# Nanobody designs against a bacterial YlxR family protein

The target is a bacterial YlxR family protein.

Target sequence: MPTRTCVGCRRARPAGELVRLAASGGVLAVDRHGRLGGRGVYLCPDPSCVRAALRRRGLFSAALRRRVAVPDADTLVAAVVGGAEAAPRETTMPCGRAAGEK

Starting nanobody, numbered sequentially along the chain: QVQLVESGGGVVQAGGSLRLSCAASGSRFRNGVMAWYRQAPGNVRRLVAAISRSNDNTNYEDSVRGRFTISRDNAENTVSLQMNSLKPEDTAIYYCNVPDVLNPNPDQYHSWGQGTQVTVSS

Co-folded model of the target and the binder:
């Protein structure tokens, strides 16, 4: 599996552990299925990595070599983190207390 | 659902100006990128300009950079496109939309509005 570097924290990780983003129609979009052509950028599915990347003005456009409009932080965090395998499961089981109900 | 209403189109002579407006409703407007697209006869719909919620992240098609200015009013839930120095090649139906960061195909966005026609005569 190829490695890619998270543009937020700058650590190299297997590409399968990262979320690919690319330009679509002049805007930044998550590309979970690899359907978007062209250059991609990669982020850990971690809010701190997403926010770190957003603090660097112009990072996504430079990395993609195409100008893109970038969603606000809360929207991009939700999109990048929402599919993460490390998603919050209900609390640990079975331990003698109620698990999260959701 | 997002509901989108474009207005402000018309006929203008080359070198003139127009201001387009789009009223948007729905929760995605508060958190999303708003964008203007245009479609000339016989062509696909293409991005003209996009702006983030904070107004500080914009993107313009190269052919309109310096002539068009996108802006948004978050209190009124509107996005506007000021078009100056208009050229006949700007003739098109103009549409607004809210690009979906999770669904990158514009054809799979929520329904488009009717658009507003801009015609620039020589």
């Amino acid at each position: 599996m190829p490695t890619r570097t998270c543009v937020g924290c700058r650590r190299a990780r297997p590409a399968g552990e990262l979320v690919r983003l690319a330009a679509s129609g002049g805007v930044l979009a998550v590309d979970r299925h690899g359907r978007l052509g062209g250059r991609g950028v990669y982020l850990c599915p971690d809010p701190s990595c997403v926010r770190a990347a957003l603090r660097r003005r112009g990072l996504f456009s430079a990395a993609l070599r195409r100008r893109v409009a970038v969603p606000d932080a809360d929207t991009l965090v939700a999109a990048v983190v929402g599919g993460a395998e490390a998603a919050p499961r209900e609390t640990t089981m079975p331990c003698g207390r109620a698990a999260g109900e959701k | 659902q997002v509901q989108l209403v474009e207005s402000g189109g018309g006929v203008v002579q080359a070198g003139g100006s127009l201001r387009l407006s789009c009223a948007a409703s729905g929760s995605r407007f508060r958190n999303g990128v708003m964008a203007w697209y245009r479609q000339a006869p016989g062509n696909v719909r293409r991005l003209v300009a996009a702006i983030s919620r904070s107004n500080d992240n914009t993107n313009y098609e190269d052919s309109v950079r310096g002539r068009f200015t996108i802006s948004r009013d978050n209190a009124e839930n509107t996005v506007s496109l000021q078009m100056n120095s208009l050229k006949p090649e700007d003739t098109a139906i103009y549409y607004c939309n809210v690009p979906d960061v999770l669904n990158p195909n514009p054809d799979q966005y929520h329904s488009w509005g009717q658009g507003t026609q801009v015609t620039v005569s020589s």

Nothing was measured in the lab: every structure and outcome here is a computed prediction.

## Design 1: N31→R

Binder N31, in CDR1, made a backbone hydrogen bond to target T75. What N31→R produced was essentially unaltered predicted binding, so the starting design remained the running best. Arginine kept the bond, which probably did not depend on the side chain.

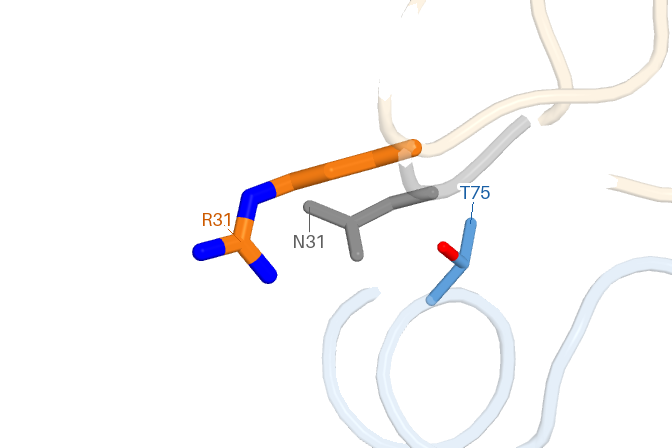
N31→R beside target T75, with the old side chain gray, the new one orange and target residues blue. In every panel, a dashed line is a polar contact in that particular model; the text counts only contacts that most of the models share.

## Design 2: N31→R, S54→K, D56→N, P104→T

Binder N31 bonded to target T75. In CDR2, S54 grazed target D72 and D56 had no stable partner, while P104 in CDR3 bonded through its backbone to target S24 and touched L36. The modelled variant was seemingly a weaker binder and was dropped. It had no reliable placement on the target. Since N31→R alone had been neutral, the other mutations or their combination were the likelier cause.

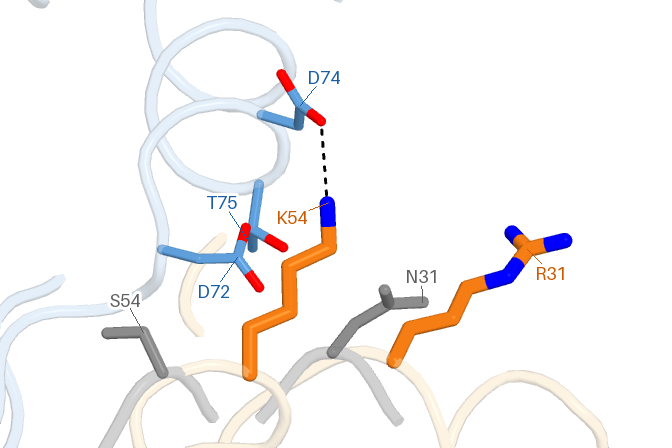
N31→R and S54→K with target D72, D74 and T75.

## Design 3: V33→I

Binder V33, in CDR1, rested against target V27 and P71. The mutation was predicted to boost affinity, and this design became the running best. Isoleucine also reached target A69, its extra carbon probably filling out a hydrophobic patch. CDR2 gained contacts too: S52 hydrogen-bonded to target D72, R53 formed a salt bridge with target D74, and N57 met target A69.

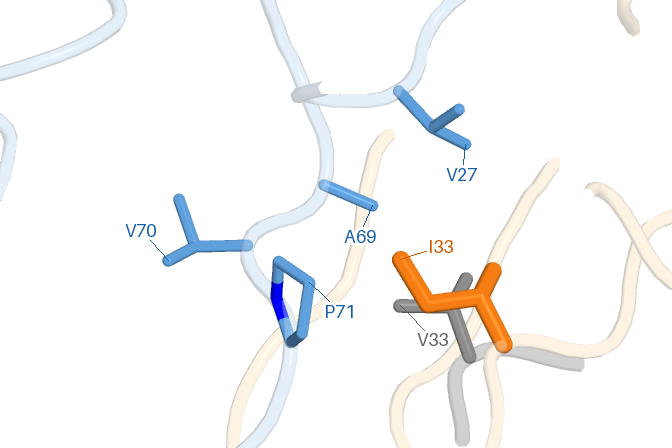
V33→I among target V27, A69, V70 and P71.

## Design 4: S52→K, R53→Y

Binder S52 hydrogen-bonded to target D72, and R53 formed salt bridges with target D72 and D74. Together, the mutations seemed to diminish predicted affinity sharply, and neither was kept. No dependable complex emerged. Lysine suits an acidic patch in charge, but may have been too long to replace a close serine hydrogen bond; the two mutations could not be judged separately.

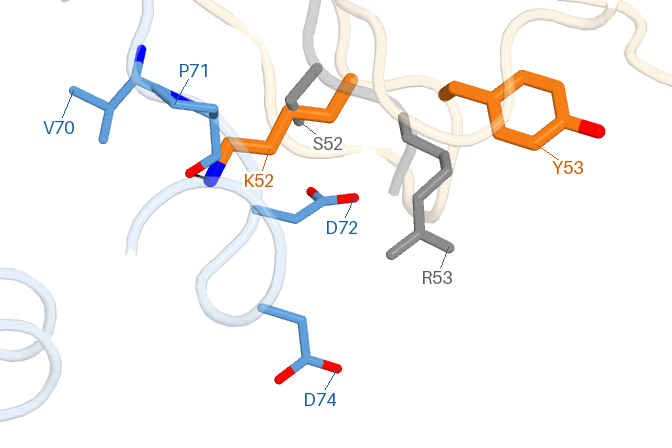
S52→K and R53→Y near target V70, P71, D72 and D74.

## Design 5: S52→Q, S54→L, N57→W, P106→K

Binder S52 and S54 both hydrogen-bonded to target D72. N57 lay against target A69 and V70 and bonded to the V70 backbone, while P106 in CDR3 skimmed target S24 and G25. What this set produced was far weaker predicted binding, and it was discarded. The binding position became uncertain. Enlarging three small polar residues may have crowded CDR2 and disrupted its hydrogen bonds.

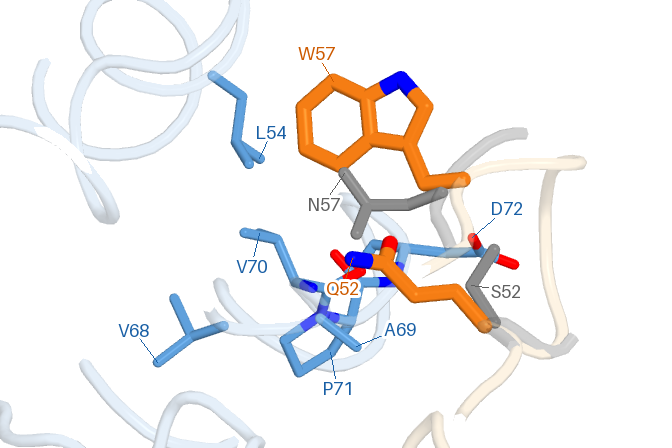
N57→W and S52→Q laid onto the earlier design's pose, near target V68 to D72.

## Design 6: V101→I

Binder V101, in CDR3, touched target A29, P71 and A79 and made a backbone-to-backbone hydrogen bond with target V30. The modelled V101→I variant was seemingly a stronger binder and became the running best, with I33 retained. Isoleucine had the same partners, so no new contact explained the gain. A slightly larger branched side chain may simply have filled the nonpolar space better.

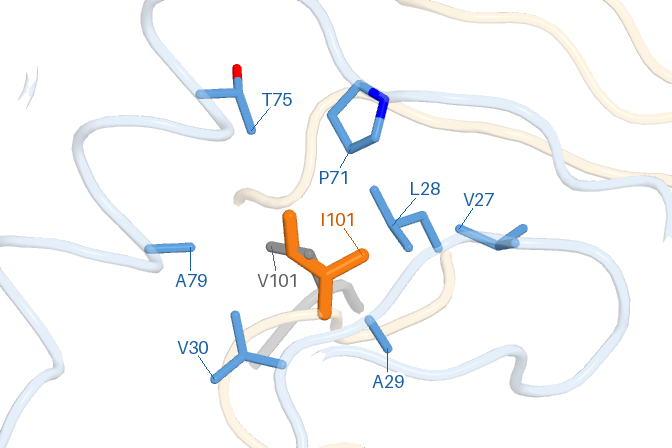
V101→I among target A29, V30, P71 and A79.

## Design 7: I101→R, L102→Y

Binder I101 occupied that nonpolar site, and neighbouring L102 leaned on A79 in a target helix. The mutations were predicted to compromise affinity severely and were not kept. The binder shifted, and R101 held only target A29, losing P71, A79 and the V30 bond, whereas Y102 still reached A79. A charge in a hydrophobic site was the likelier problem, although it was not tested alone.

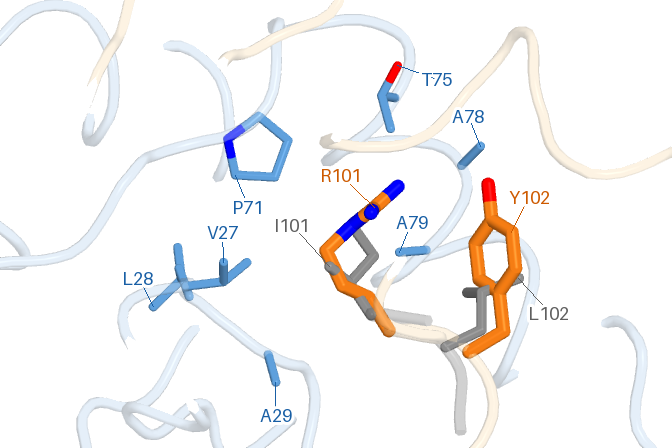
I101→R and L102→Y near target A29, P71, A78 and A79.

## Design 8: G32→H, I33→R, A50→V, N57→F

Binder I33 nestled among target V27, A69, V70 and P71, and N57 touched A69 and bonded to the V70 backbone. Binder G32 and A50 only brushed target T75 and A69, respectively. This combination seemed to diminish predicted affinity greatly and was dropped. No trustworthy arrangement was found. Arginine in a nonpolar patch and a ring unable to make N57's side-chain bond were both plausible causes.

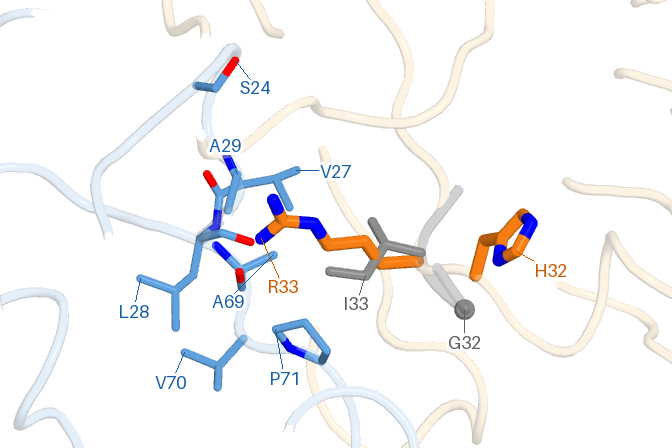
I33→R and G32→H laid onto the earlier design's pose, near target V27, A69, V70 and P71.

## Design 9: R53→N

In the running best, binder R53 made only glancing contact with target D72 and T75. What R53→N produced was weaker predicted binding, so arginine stayed. Asparagine hydrogen-bonded to D72, but binder S54 lost its bonds to that residue and I101 lost target A29. The new bond apparently did not repay those it displaced.

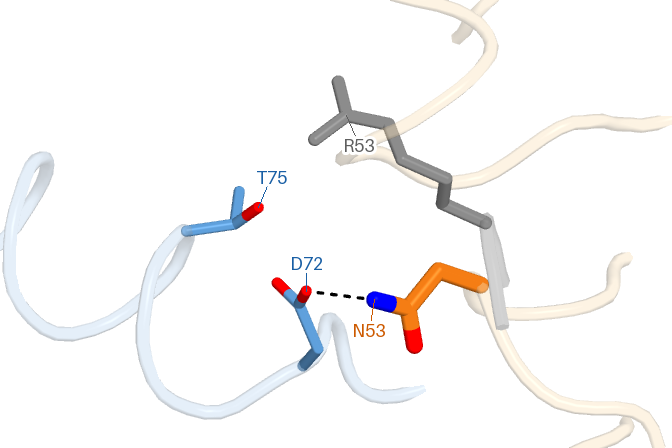
R53→N beside target D72 and T75.

## Design 10: N57→S, Q108→E

Binder N57 touched target A69 and V70 and bonded to the V70 backbone; Q108, in CDR3, had no lasting contact. The modelled variant was seemingly a stronger binder, and both mutations joined the running best. Serine gave up A69 but kept the V70 bond with less bulk, while E108 formed a salt bridge with target R35. Either could have supplied the gain.

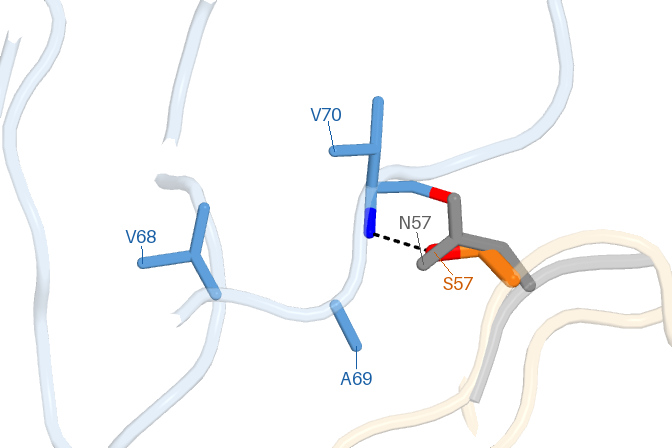
N57→S beside target V68, A69 and V70.

## Design 11: P99→K

Binder P99, in CDR3, sat against V27 on a target strand. The mutation was predicted to compromise affinity and was not kept. Lysine retained V27 and hydrogen-bonded to target S24, but the binder moved and its P104 lost a bond to S24. A charged group probably fitted poorly beside this largely nonpolar strand.

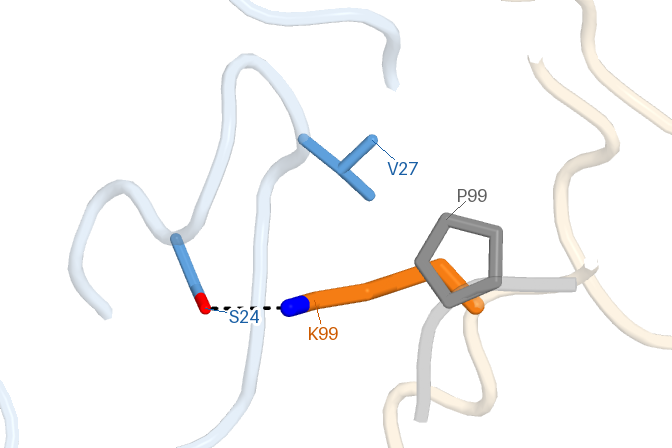
P99→K near target S24 and V27, with the old binder laid onto the new pose.

## Design 12: I33→F, N59→T, L102→K, P106→W

Binder I33 filled the patch around target V27 and P71. N59, in CDR2, bonded to the backbones of target G26 and R67 and lay along R67 to A69. Binder L102 touched target A79, and P106 grazed target S24. The set seemed to diminish predicted affinity drastically and was discarded. The binder shifted, T59 made neither of asparagine's bonds, and binder N31, R53 and S54 lost backbone bonds to the target. These losses probably outweighed additions such as W106's bond to S24.

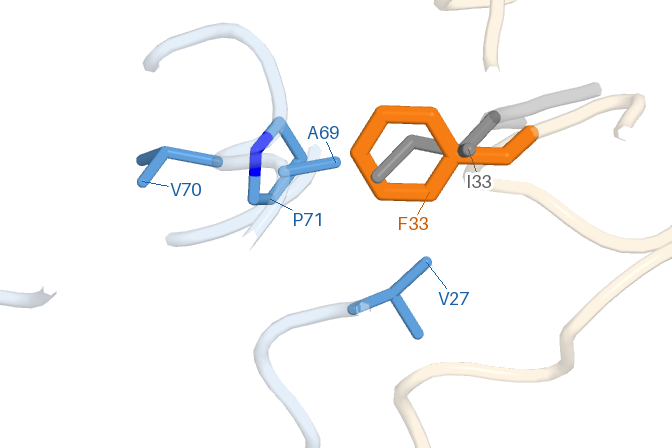
I33→F among target V27, A69, V70 and P71.

## Design 13: P99→F

Binder P99 still rested on target V27. What P99→F produced was about the same predicted binding, leaving the running best unchanged. The ring spread onto target S24 and A29, but binder I101 lost A29 and P104 lost its S24 bond. The position seemed to accept a large nonpolar residue, with gains and losses roughly cancelling.

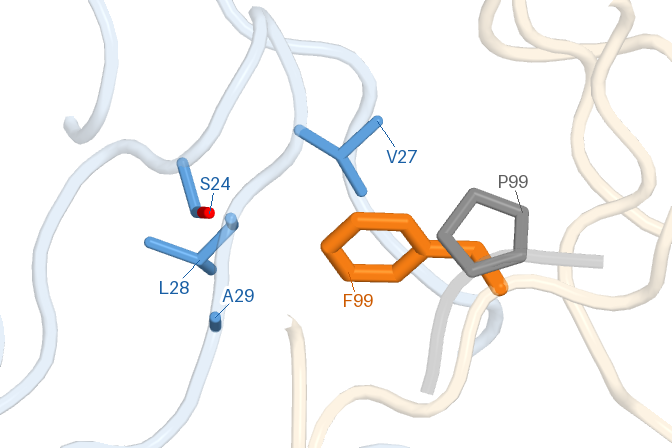
P99→F beside target S24, V27, L28 and A29.

## Design 14: R53→N

With S57 and E108 now present, binder R53 made a backbone hydrogen bond to target D72. The modelled R53→N variant was seemingly a weaker binder and was dropped. As in design 9, N53 engaged D72 while binder S54 lost its backbone bond there and I101 lost target A29. The repetition suggested that asparagine competed with its neighbour for D72.

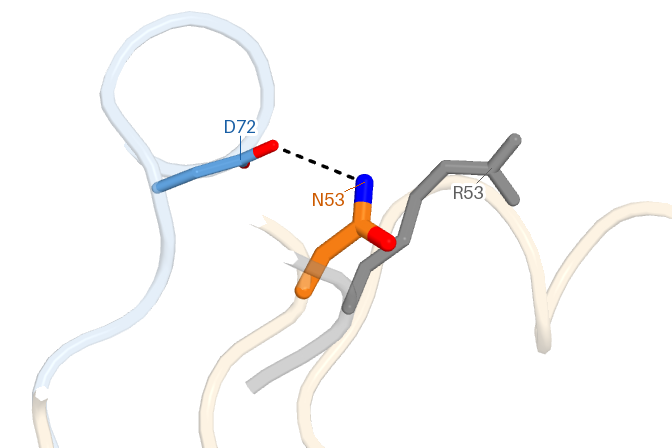
R53→N beside target D72.

## Design 15: N31→H, A50→V, N59→V, P104→V

Binder N31 bonded to target T75, A50 lightly touched target V27 and A69, N59 bonded to the target G26 and R67 backbones, and P104 bonded to target S24. The mutations were predicted to compromise affinity heavily, and none was kept. The hydrogen bonds at positions 31, 59 and 104 all disappeared. V50 pressed against V27 and A69 while binder I33 lost V27. Added nonpolar contact apparently could not replace the bonds, though no single mutation was isolated.

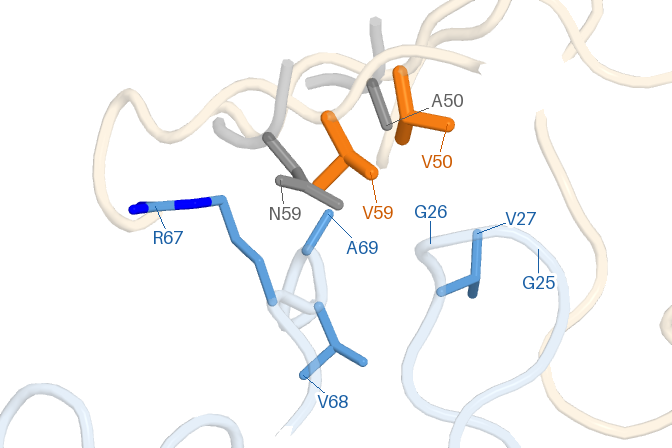
N59→V and A50→V near target G25 to V27 and R67 to A69.

## Design 16: G32→N, R53→Y, P99→F, N103→A

Binder G32 and N103 had no persistent target contact, R53 bonded through its backbone to target D72, and P99 touched target V27. Together, the mutations seemed to enhance predicted affinity, and all four entered the running best. F99 lay across target V27, L28 and A29, framework Y37 bonded to the target G25 backbone, and I101 gained side-chain contact with target V30. Y53 only skimmed D72, and N32 and A103 had no steady partners. Since P99→F alone had been neutral, the gain probably required at least one of the other mutations.

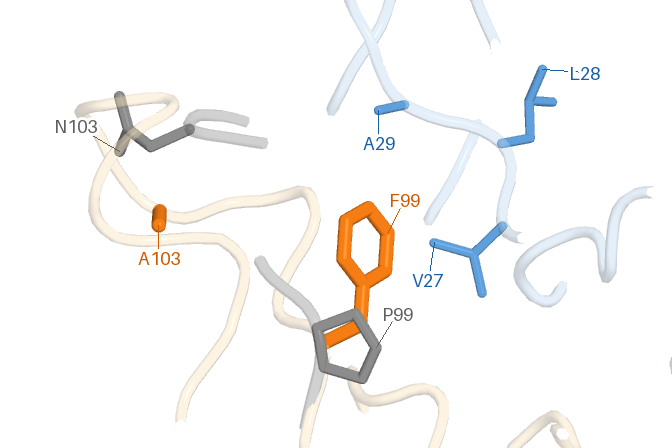
P99→F and N103→A with target V27, L28 and A29.

## Design 17: I33→F

Binder I33 remained in contact with target V27, A69, V70 and P71. What I33→F produced was far weaker predicted binding, so isoleucine stayed. Phenylalanine touched the same residues, but binder F99 lost target L28 and L102 lost target T75. The contacts hardly explained so large a drop; the ring may have been too bulky to let the neighbouring CDR3 settle.

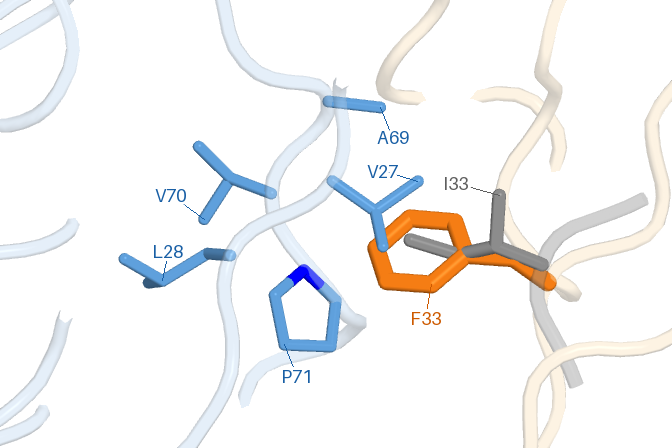
I33→F among target V27, L28, A69, V70 and P71.

## Design 18: A50→G, I101→L, P106→T, D107→S

Binder A50 brushed target V27 and A69, and I101 sat among target A29, V30, P71 and A79. Binder P106 and D107 had no stable partners. The modelled variant was seemingly a weaker binder and was not kept. L101 additionally reached target T75 and L76, but G50 made no steady contact, binder I33 lost V27, and both I33 and S57 lost packing against target V70. Wider contact at position 101 seemingly did not offset a loosened centre, whichever mutation caused it.

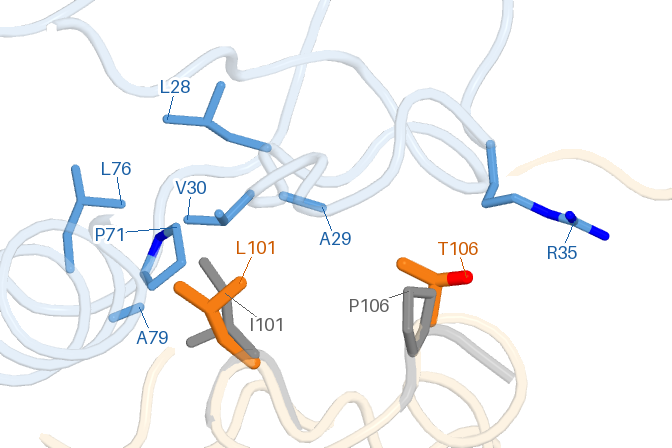
I101→L and P106→T near target A29, V30, R35, P71, L76 and A79.

## Design 19: S54→N, I101→V

Binder S54 hydrogen-bonded to target D72, and I101 occupied its nonpolar site. The mutations were predicted to compromise affinity and were dropped. N54 preserved the D72 bonds, whereas V101 lost target A29 and V30 despite gaining a backbone bond to target R32. Given design 6, the smaller side chain at 101 was the likelier cause.

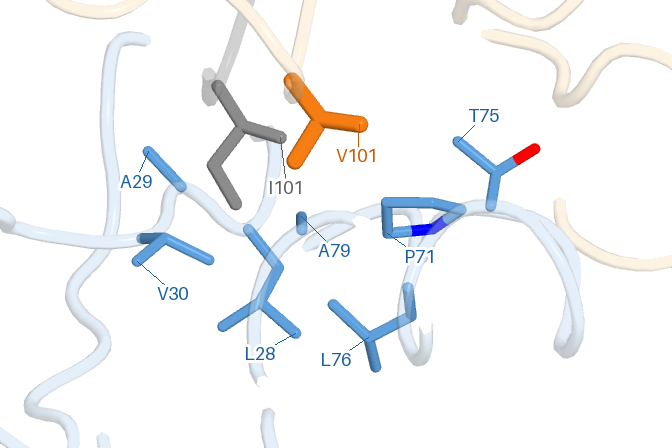
I101→V among target A29, V30, P71 and A79.

## The final design

Design 16 was the best overall, with a confidently modelled interface and far stronger predicted binding than the start. It carried G32→N, V33→I, R53→Y, N57→S, P99→F, V101→I, N103→A and Q108→E.

Final sequence: QVQLVESGGGVVQAGGSLRLSCAASGSRFRNNIMAWYRQAPGNVRRLVAAISYSNDSTNYEDSVRGRFTISRDNAENTVSLQMNSLKPEDTAIYYCNVFDILAPNPDEYHSWGQGTQVTVSS

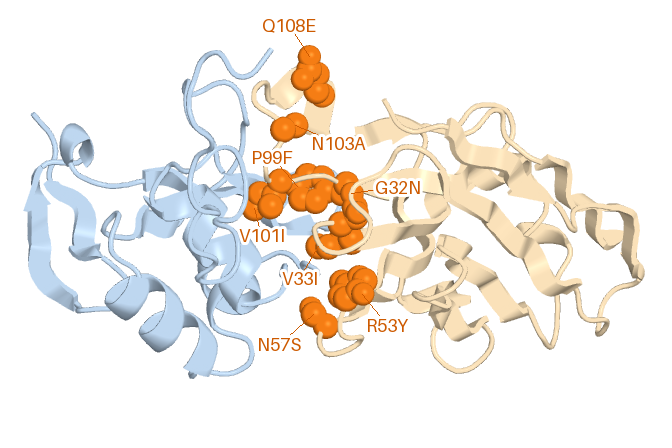
The final complex, with the target pale blue, the binder pale orange and side chains that differ from the start as orange spheres.

## What the target wants from a binder

The predictions favored close-fitting hydrophobic side chains over target V27 to V30, A69 to P71, and the helix bearing A79. Isoleucine at binder positions 33 and 101 had the clearest support, each improving on valine as a single mutation. Phenylalanine was too much at 33 but was accepted at 99, and L102 covered target T75, A78 and A79.

Around this core, they favored small hydrogen-bonding residues: binder S52 and S54 at target D72, S57 at the target V70 backbone, and N59 at the target G26 and R67 backbones. Binder Y37, Y109 and H110 added bonds to target G25, V30 and S24, respectively, but were never varied. Binder E108's salt bridge was not a steady feature of the final model, and position 53 did not need a positive charge.

The predictions disfavored phenylalanine at binder position 33, asparagine at 53 and lysine at 99. On the weaker evidence of combined mutations, they also disfavored arginine at 33 or 101, bulky residues at 52 or 57, and replacing N59. A new contact was often a poor trade when it displaced a neighbour's.